# Substitutions in a nanobody modelled against a DUF771 domain-containing protein

The starting design is a 123-residue nanobody (VHH) set against helices and loops of a DUF771 domain-containing protein, possibly a single domain of it.

Target: MNKLIVNLENITVALPEDKVIIEKEEYDMLKKNANKGKYMTMNELLELLSVSRPWLIENILYRPSIKNDIDIEKNPNGFVKYPNSHGSKYLFLASKTKEYFEKNFREILLDT

Starting design: ELQLVESGGGLVQAGGSLTVSCAASGFTFSKLFLGWSRQAPGKERELVAAITSGGITAYADTVKGRFTISRDNAKNTLYLQMNSLKPEDTAMYYCAATTRLKLRGGVRAFKYWGQGTQVTVSG

A model of the two together, with the target as the first chain:
């Protein structure tokens, strides 16, 4: 879409305090980077925690008390998308997942 | 093979601070699950702090708020900064590592151990 530019005398254009002007290319790069970091995969979580996939599945992801809290399909405040029967991948909300493990990892490590 | 060597132990007055270090070799350090444990005479070895490859930390209740575990992947070195030391912190401090957590249970989670460095807190 082309824009029409009209030059008017004695007009002040003010930018609201909560807005900035940036180039479209910079905006697109910032948006792409924001989306890139929003979720993490199973492999990224395994590396974050230094655990094996079977360990994570058995002790966290399918432990009933934990799954009921973190599964987005069981709890509106959940943050884990579990695979469905069609073989979809796990997705984890990155910030909520990191926060959860930072608060709970001691008990998970020592609860045996 | 993975080797762990602790250093920095010594005698310190109660209320003081001390940093112990653990140099690791023989494996990709950045991928290790690492920890510090301690053993006082006549007591069982207990896990004091742990840190994952991604930087998630855990602390025993007895040291939380006073001790800080950290890792420097560029130097292949694990640290334990100990502040507000008490006589009951007197122990042999051991560096511990495993390549991946496969077991729970504190010290049982770790396969590789250093020889230890003595920390003595006088009162």
């Amino acid at each position: 879409m082309n824009k029409l530019i009209v030059n008017l005398e004695n007009i002040t254009v003010a930018l609201p305090e909560d807005k900035v002007i940036i180039e479209k290319e910079e905006y697109d790069m910032l948006k792409k980077n924001a989306n890139k970091g929003k979720y993490m995969t199973m492999n990224e979580l395994l590396e974050l925690l230094s655990v094996s996939r079977p360990w994570l599945i058995e002790n966290i992801l399918y432990r009933p008390s934990i799954k009921n809290d973190i599964d987005i399909e069981k709890n509106p405040n959940g943050f884990v998308k579990y695979p469905n029967s069609h073989g979809s991948k796990y997705l984890f909300l990155a910030s909520k997942t990191k926060e959860y493990f930072e608060k709970n990892f001691r008990e998970i490590l020592l609860d045996t | 093979e993975l080797q762990l060597v602790e250093s920095g132990g010594g005698l310190v007055q109660a209320g003081g601070s001390l940093t112990v270090s653990c140099a690791a070799s023989g494996f990709t350090f950045s991928k290790l699950f690492l920890g510090w444990s301690r053993q006082a005479p006549g007591k069982e070895r207990e896990l004091v702090a742990a840190i994952t490859s991604g930087g998630i930390t855990a602390y025993a209740d007895t040291v939380k708020g006073r001790f800080t575990i950290s890792r420097d992947n560029a130097k292949n070195t694990l640290y334990l900064q100990m502040n507000s030391l008490k006589p009951e912190d007197t122990a042999m401090y051991y560096c511990a590592a495993t390549t991946r957590l496969k077991l729970r249970g504190g010290v049982r989670a770790f396969k590789y151990w250093g020889q230890g460095t003595q920390v003595t807190v006088s009162g």

All complexes here are computed models, and all binding outcomes are predictions rather than measurements. Numbering is sequential along each chain, with no antibody scheme, and residues belong to the binder unless marked as the target's.

In CDR2, Thr52, Ser53 and Gly54 hydrogen-bond along target Glu47, Leu48 and Ser50, while Thr52 and Ile56 rest against target Phe105. Ala58, the Tyr59 backbone and framework Asp61 gather around target Arg106. From CDR1, Phe33 covers target Ser50, Phe105 and Leu109. In CDR3, Arg100 forms a salt bridge with target Glu47, and Leu101 lies against target Val51, Trp55 and Leu109.

Each candidate is built from and compared with the template, the best design so far.

## p.Thr52Val + p.Arg108Tyr

Predicted affinity following p.Thr52Val + p.Arg108Tyr turns out lower. Thr52 hydrogen-bonds to the backbone of target Leu48 and touches target Leu49 and Phe105, whereas Arg108 in CDR3 has no lasting target contact. Valine keeps threonine's shape without its hydroxyl, a plausible cost, but the candidate has no reliable pose and neither substitution is isolated.

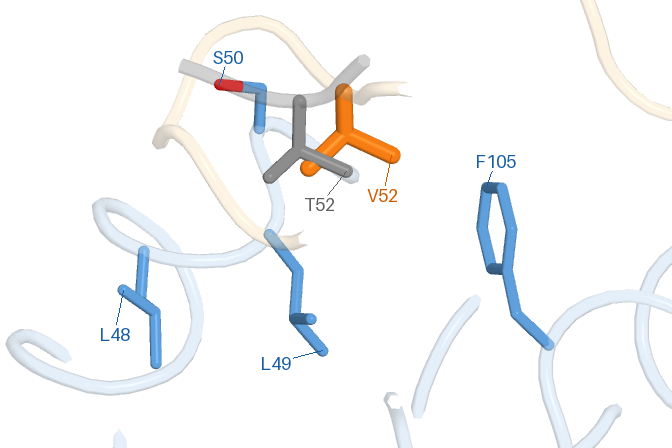
p.Thr52Val is shown with the old side chain gray, the new one orange, and target Leu48, Leu49, Ser50 and Phe105 blue. These views use one predicted model apiece and draw its polar contacts as dashes; a bond that most other predictions lack is treated as absent in the text.

## p.Leu101Ile

Applied to this binder, p.Leu101Ile is predicted to benefit binding, and it enters the template. Isoleucine keeps the backbone hydrogen bond with target Ser50 and the packing against target Val51 and Trp55, loses target Leu109, and adds a backbone bond with target Ser52. Its β-branch may favor an extended backbone that pairs with this target loop. Elsewhere, Lys31 gains a salt bridge with target Glu47, and Phe33 leaves target Phe105.

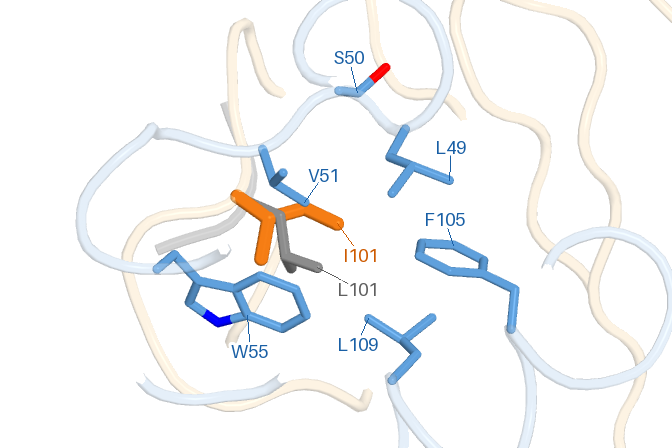
p.Leu101Ile appears among target Ser50, Val51, Trp55 and Leu109.

## p.Ala50Trp + p.Ser53Leu

With p.Ala50Trp + p.Ser53Leu, the candidate is predicted to be a far poorer binder than the template. In CDR2, Ala50 only grazes target Leu109, while Ser53 hydrogen-bonds to target Ser50 and the backbone of target Glu47. No dependable pose emerges. Leucine cannot make serine's side-chain bonds, and tryptophan may crowd the interface.

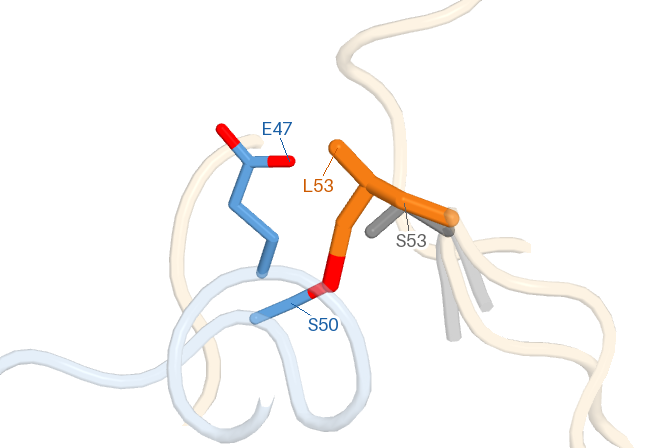
p.Ser53Leu is drawn beside target Glu47 and Ser50.

## p.Thr52Ala + p.Ala58Gly

The pair p.Thr52Ala + p.Ala58Gly yields a much looser binder in the prediction. Both substitutions trim CDR2, removing the hydroxyl that bonds to target Leu48 and the methyl that meets target Arg106. The candidate cannot be placed with confidence, so lost contacts and a more flexible loop are only inferred causes.

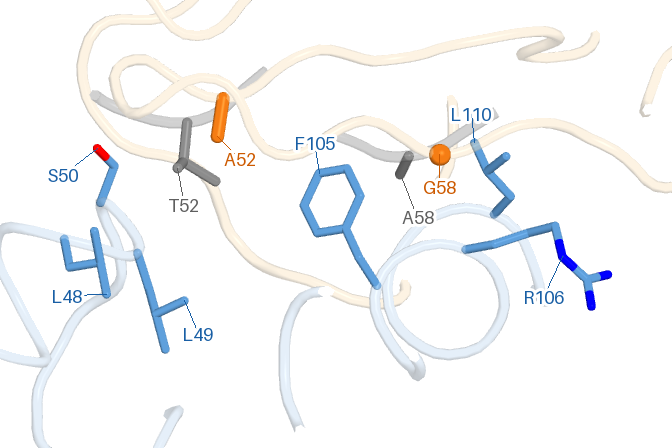
p.Thr52Ala + p.Ala58Gly appears with target Leu48, Leu49, Phe105 and Arg106.

## p.Gly54Val

Computed affinity after p.Gly54Val is far lower. In this template, Gly54 of CDR2 merely brushes target Glu47 and Leu48, yet with valine there the model finds no convincing pose. The position may lack room for a side chain, or need backbone angles that only glycine adopts easily.

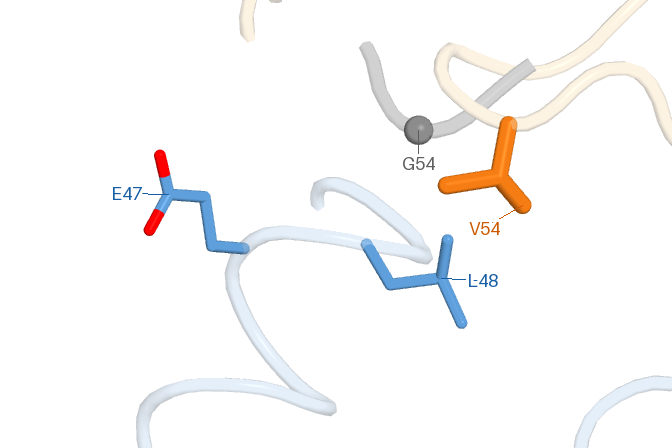
p.Gly54Val is shown next to target Glu47 and Leu48.

## p.Ile101Pro

Applied to the template, p.Ile101Pro is predicted to be detrimental to binding. Ile101 pairs its backbone with target Ser50 and Ser52 and rests on target Val51 and Trp55. Proline lacks an amide hydrogen and restricts the backbone, which probably disrupts that pairing, although the new pose is too uncertain to show it.

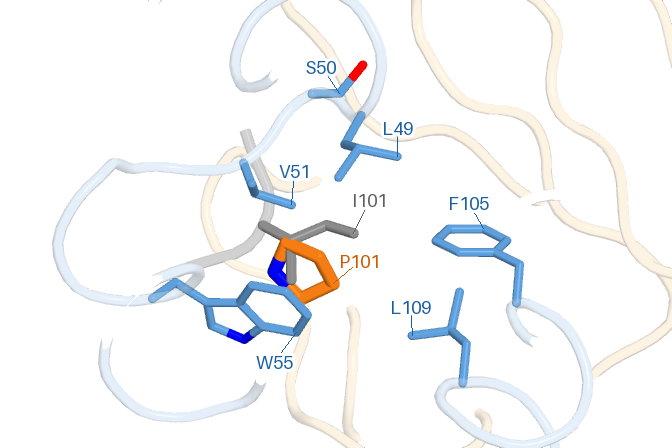
p.Ile101Pro is drawn with target Ser50, Val51 and Trp55.

## p.Arg100Lys + p.Ile101Pro

Carrying p.Arg100Lys + p.Ile101Pro, the nanobody is expected to bind more poorly than the template. Arg100 leans on target Val51, whereas Lys100 finds no stable partner, and Pro101 only skims target Ser50, Val51 and Trp55. The Lys31 salt bridge also goes. New packing elsewhere, against target Phe105 and Leu110, apparently cannot offset a loosened CDR3.

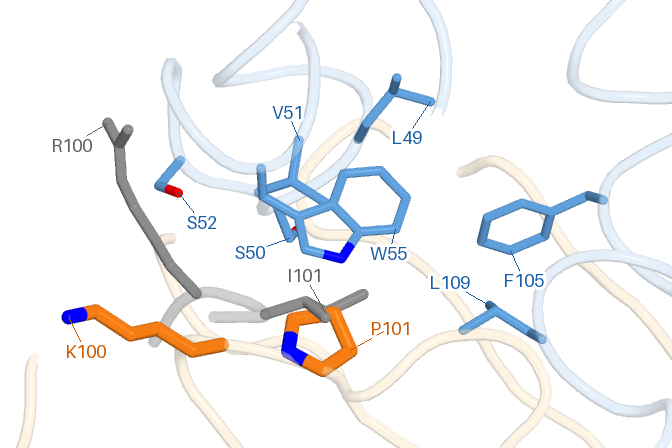
p.Arg100Lys + p.Ile101Pro appears beside target Ser50, Val51, Ser52 and Trp55.

## p.Arg100Lys + p.Leu103Gly

The pair p.Arg100Lys + p.Leu103Gly yields a tighter predicted binder, and both substitutions are carried forward. Lys100 keeps arginine's contact with target Val51. Where Leu103 hardly reaches target Trp55, Gly103 hydrogen-bonds to it through the backbone. Gly105 gains a backbone bond with target Thr112, though Lys31 loses its salt bridge. Glycine may let CDR3 settle closer, but the gain cannot be assigned to either substitution alone.

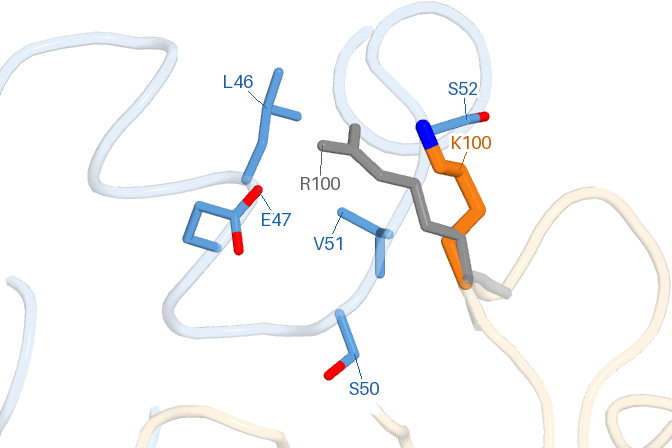
p.Arg100Lys is shown with target Glu47, Ser50, Val51 and Ser52.

## p.Ala50Tyr + p.Tyr59Glu

Modelled affinity following p.Ala50Tyr + p.Tyr59Glu turns out lower. Unlike alanine, Tyr50 spreads across target Phe105, Arg106, Leu109 and Leu110 and bonds to that arginine's backbone. However, Glu59 loses the backbone bond that Tyr59 makes to target Arg106, Thr52 and Ile56 shed some packing, and Gly105 loses its backbone pairing with target Thr112. The new ring may gain its contacts by displacing more useful ones.

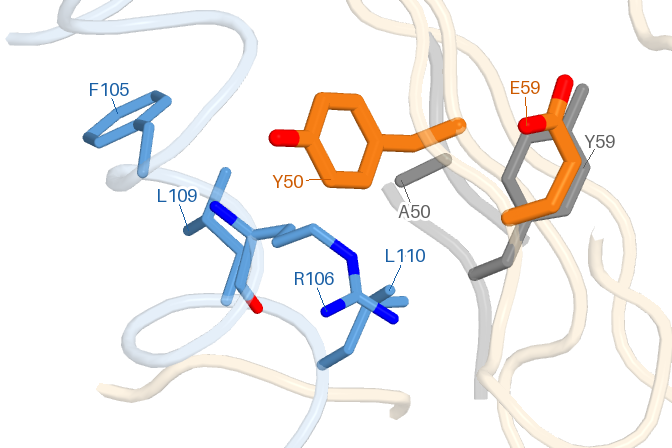
p.Ala50Tyr + p.Tyr59Glu is drawn against target Phe105, Arg106, Leu109 and Leu110.

## p.Tyr59Asp + p.Lys111Asp

Together, p.Tyr59Asp + p.Lys111Asp are predicted to be beneficial, and both join the template. Asp59 keeps the backbone bond to target Arg106 and adds a salt bridge with it, although the like-charged Lys64 now lies near that arginine. Position 111 in CDR3 has no persistent target contact before or after. Charge pairing is the visible explanation, but an indirect contribution from Asp111 remains possible.

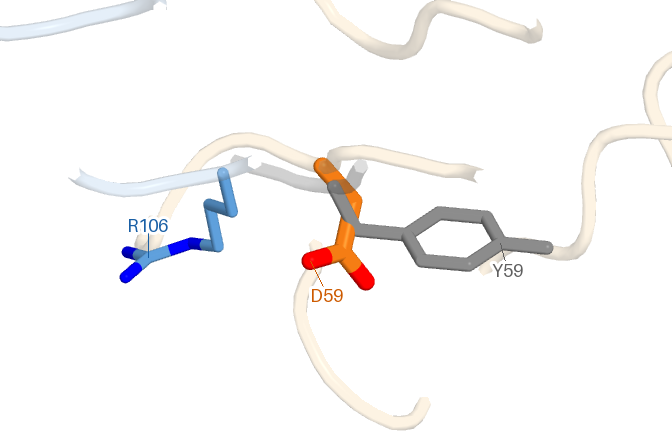
p.Tyr59Asp appears beside target Arg106.

## p.Ile101Pro + p.Arg104Pro

With p.Ile101Pro + p.Arg104Pro in CDR3, the candidate is predicted to bind far more poorly than the template. Pro101 touches target Ser50 but loses isoleucine's backbone pairing. Pro104 lies on target Trp55 and Leu109, whereas Arg104 only grazes target Thr112. Lys102 now bonds to target Ser52, while Lys100 loses its packing and Ser53 its side-chain bond to target Ser50. CDR3 seems to shift into a less favorable register.

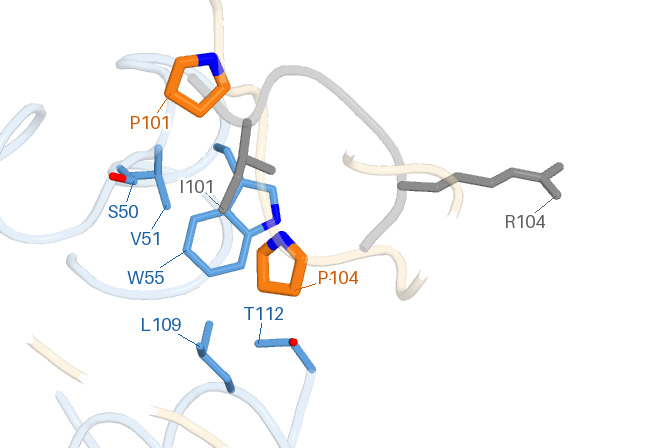
p.Ile101Pro + p.Arg104Pro is shown near target Ser50, Trp55 and Leu109, with the old binder laid onto the new pose.

## p.Phe33Ser + p.Ala58Glu

The pair p.Phe33Ser + p.Ala58Glu yields a far looser binder in the model. Phe33 covers target Ser50 and Leu109, and Ala58 abuts target Arg106. Serine gives up the aromatic surface, and glutamate, despite its complementary charge, may be too long for alanine's place. Without a trustworthy pose, both explanations remain tentative.

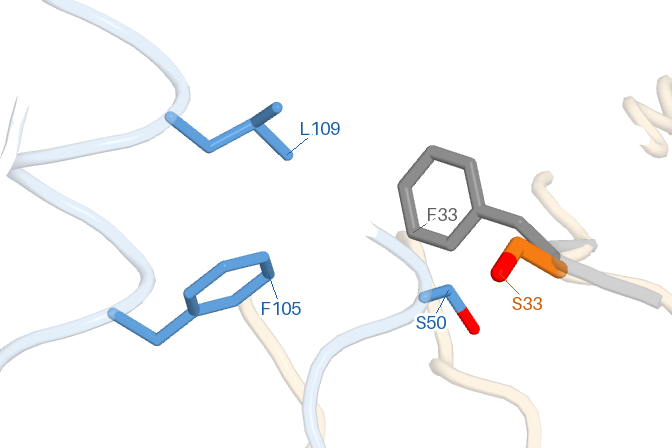
p.Phe33Ser is laid onto the earlier design's pose beside target Ser50, Phe105 and Leu109.

## p.Phe33Val + p.Lys100Tyr

Predicted affinity after p.Phe33Val + p.Lys100Tyr is much lower. Val33 still meets target Ser50 but no longer reaches target Leu109. Tyr100 keeps lysine's contacts with target Val51 and Ser52 and adds target Ser50. Meanwhile, Ile101 moves from target Trp55 to target Phe105 and Leu109, and Gly105 loses its backbone pairing with target Thr112. CDR3 may be slipping toward the space the phenyl ring vacates.

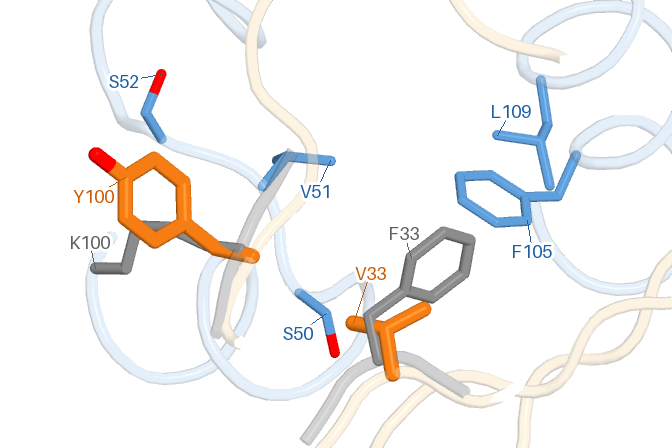
p.Phe33Val + p.Lys100Tyr appears with target Ser50, Val51, Ser52 and Leu109.

## p.Gly54Leu

Applied to this binder, p.Gly54Leu is predicted to be strongly detrimental. In the current template, Gly54 forms a backbone hydrogen bond with target Leu48, and the leucine candidate has no well-defined pose. As with valine, the likely difficulty is fitting a side chain into this close approach of CDR2.

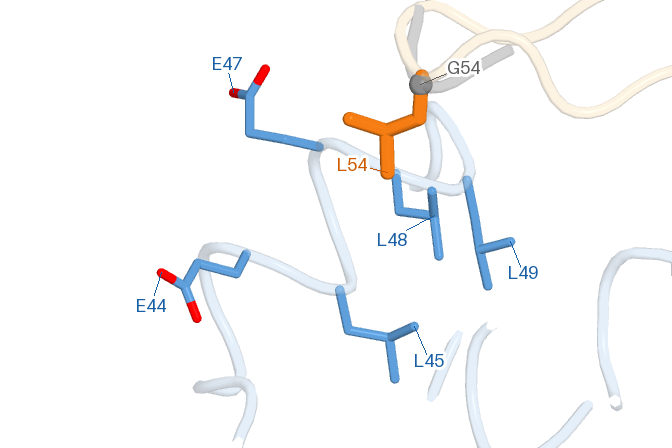
p.Gly54Leu is overlaid on the earlier design's pose near target Glu44, Glu47 and Leu48.

## p.Ile101Gln + p.Arg104Gly

Carrying p.Ile101Gln + p.Arg104Gly, the nanobody is expected to be a much poorer binder. Gln101 retains target Ser50 and Val51 and bonds to the backbone of target Leu49, but loses target Ser52 and Trp55. Gly104, like arginine, makes only glancing contact. Backbone bonds from Gly103 to target Trp55 and from Gly105 to target Thr112 also go. A flexible polar side chain may anchor CDR3 poorly on this nonpolar patch, and glycine may loosen it further.

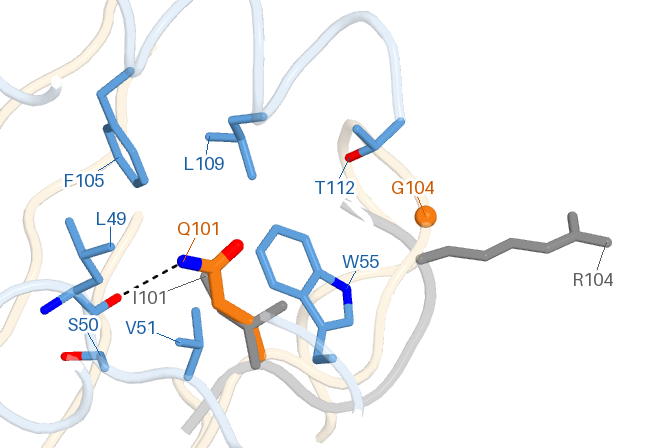
p.Ile101Gln + p.Arg104Gly is drawn with target Leu49, Val51, Trp55 and Thr112.

## p.Ile101Tyr

On its own, p.Ile101Tyr yields a far looser predicted binder. Tyrosine keeps isoleucine's contacts and adds target Leu109, so its own contacts do not explain the drop. The losses lie elsewhere: Thr52 packing on target Ser50, the Gly103 bond to target Trp55, and Gly105 backbone pairing with target Thr112. The larger ring may push its neighbors out of position.

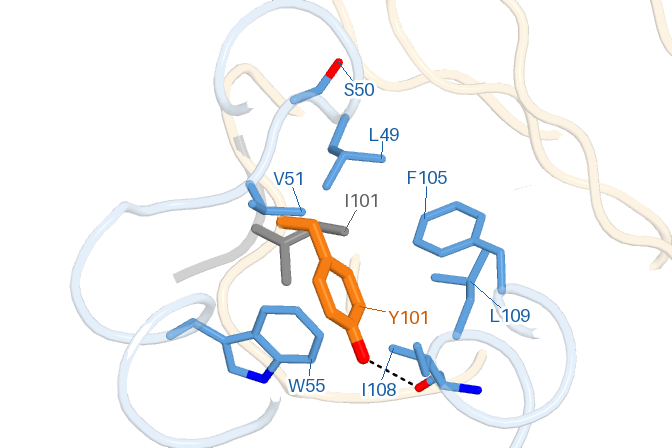
p.Ile101Tyr appears among target Val51, Trp55, Phe105 and Leu109.

## p.Phe33Ile + p.Ile101Leu

Computed affinity following p.Phe33Ile + p.Ile101Leu turns out far lower. Both positions stay hydrophobic, yet no reliable pose is found. Leu101 sits at the interface in the starting design, so suspicion falls on losing the flat ring over target Ser50 and Leu109. Still, leucine is already the less favored residue at 101 and probably shares the cost.

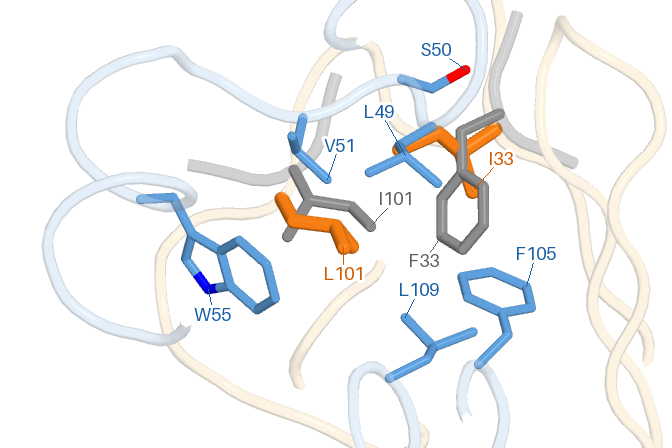
p.Phe33Ile + p.Ile101Leu is shown with target Ser50, Val51, Trp55 and Leu109.

## p.Phe33His + p.Asp59Ser

Together, p.Phe33His + p.Asp59Ser are predicted to be highly detrimental to binding. Histidine offers target Ser50 and Leu109 a smaller, more polar ring, and serine cannot keep aspartate's salt bridge with target Arg106. Either change could matter, and the candidate's placement is too uncertain to tell.

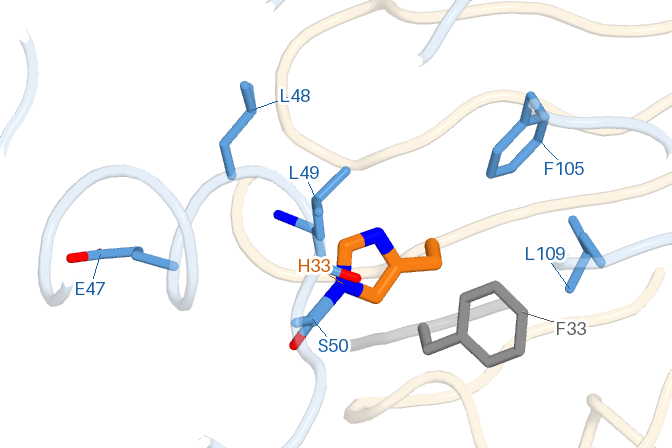
p.Phe33His is drawn near target Ser50, Phe105 and Leu109.

## The final design: p.Tyr59Asp + p.Arg100Lys + p.Leu101Ile + p.Leu103Gly + p.Lys111Asp

The best design carries these five substitutions. It is predicted to bind far better than the starting nanobody, and its interface is modelled with confidence.

Final design: ELQLVESGGGLVQAGGSLTVSCAASGFTFSKLFLGWSRQAPGKERELVAAITSGGITADADTVKGRFTISRDNAKNTLYLQMNSLKPEDTAMYYCAATTKIKGRGGVRAFDYWGQGTQVTVSG

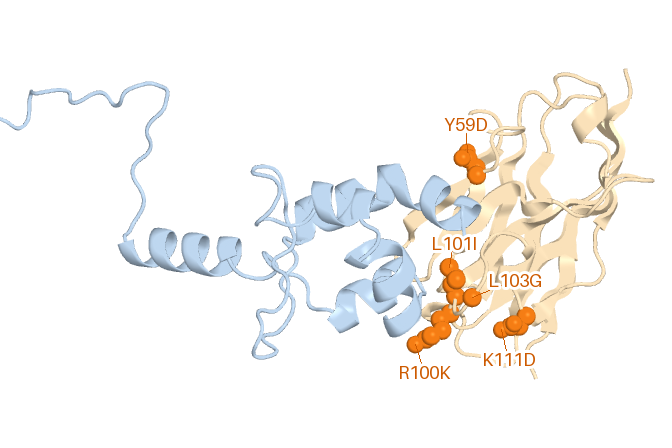
The whole final complex shows the target in pale blue, the binder in pale orange, and the side chains that differ from the start as orange spheres.

## What this target wants from a binder

The predictions favor a CDR3 that pairs its backbone with the target loop from Ser50 to Ser52. Position 101 is best served by a medium-sized, β-branched hydrophobic side chain against target Val51 and Trp55: isoleucine outperforms leucine, proline and tyrosine in direct comparisons. Lys100 and Gly103 are favored as a pair, with the CDR3 backbone reaching target Trp55 and Thr112.

In CDR2, the models favor small residues along target Glu47 to Ser50, with hydroxyls at 52 and 53 and, most clearly, glycine at 54. Ile56 supplies nonpolar packing on target Leu48 and Phe105. Target Arg106 is met by compact Ala58 and acidic Asp59 and Asp61, although the benefit of Asp59 is seen only alongside Asp111. Phenylalanine appears preferred at 33, over target Ser50 and Leu109, though every replacement comes with a second substitution.

The predictions disfavor valine or leucine at 54, proline or a bulky ring at 101 and, on paired evidence only, glutamine at 101 and large aromatics at 50. Added side-chain contact tends not to help when the existing backbone hydrogen bonds are lost along with it.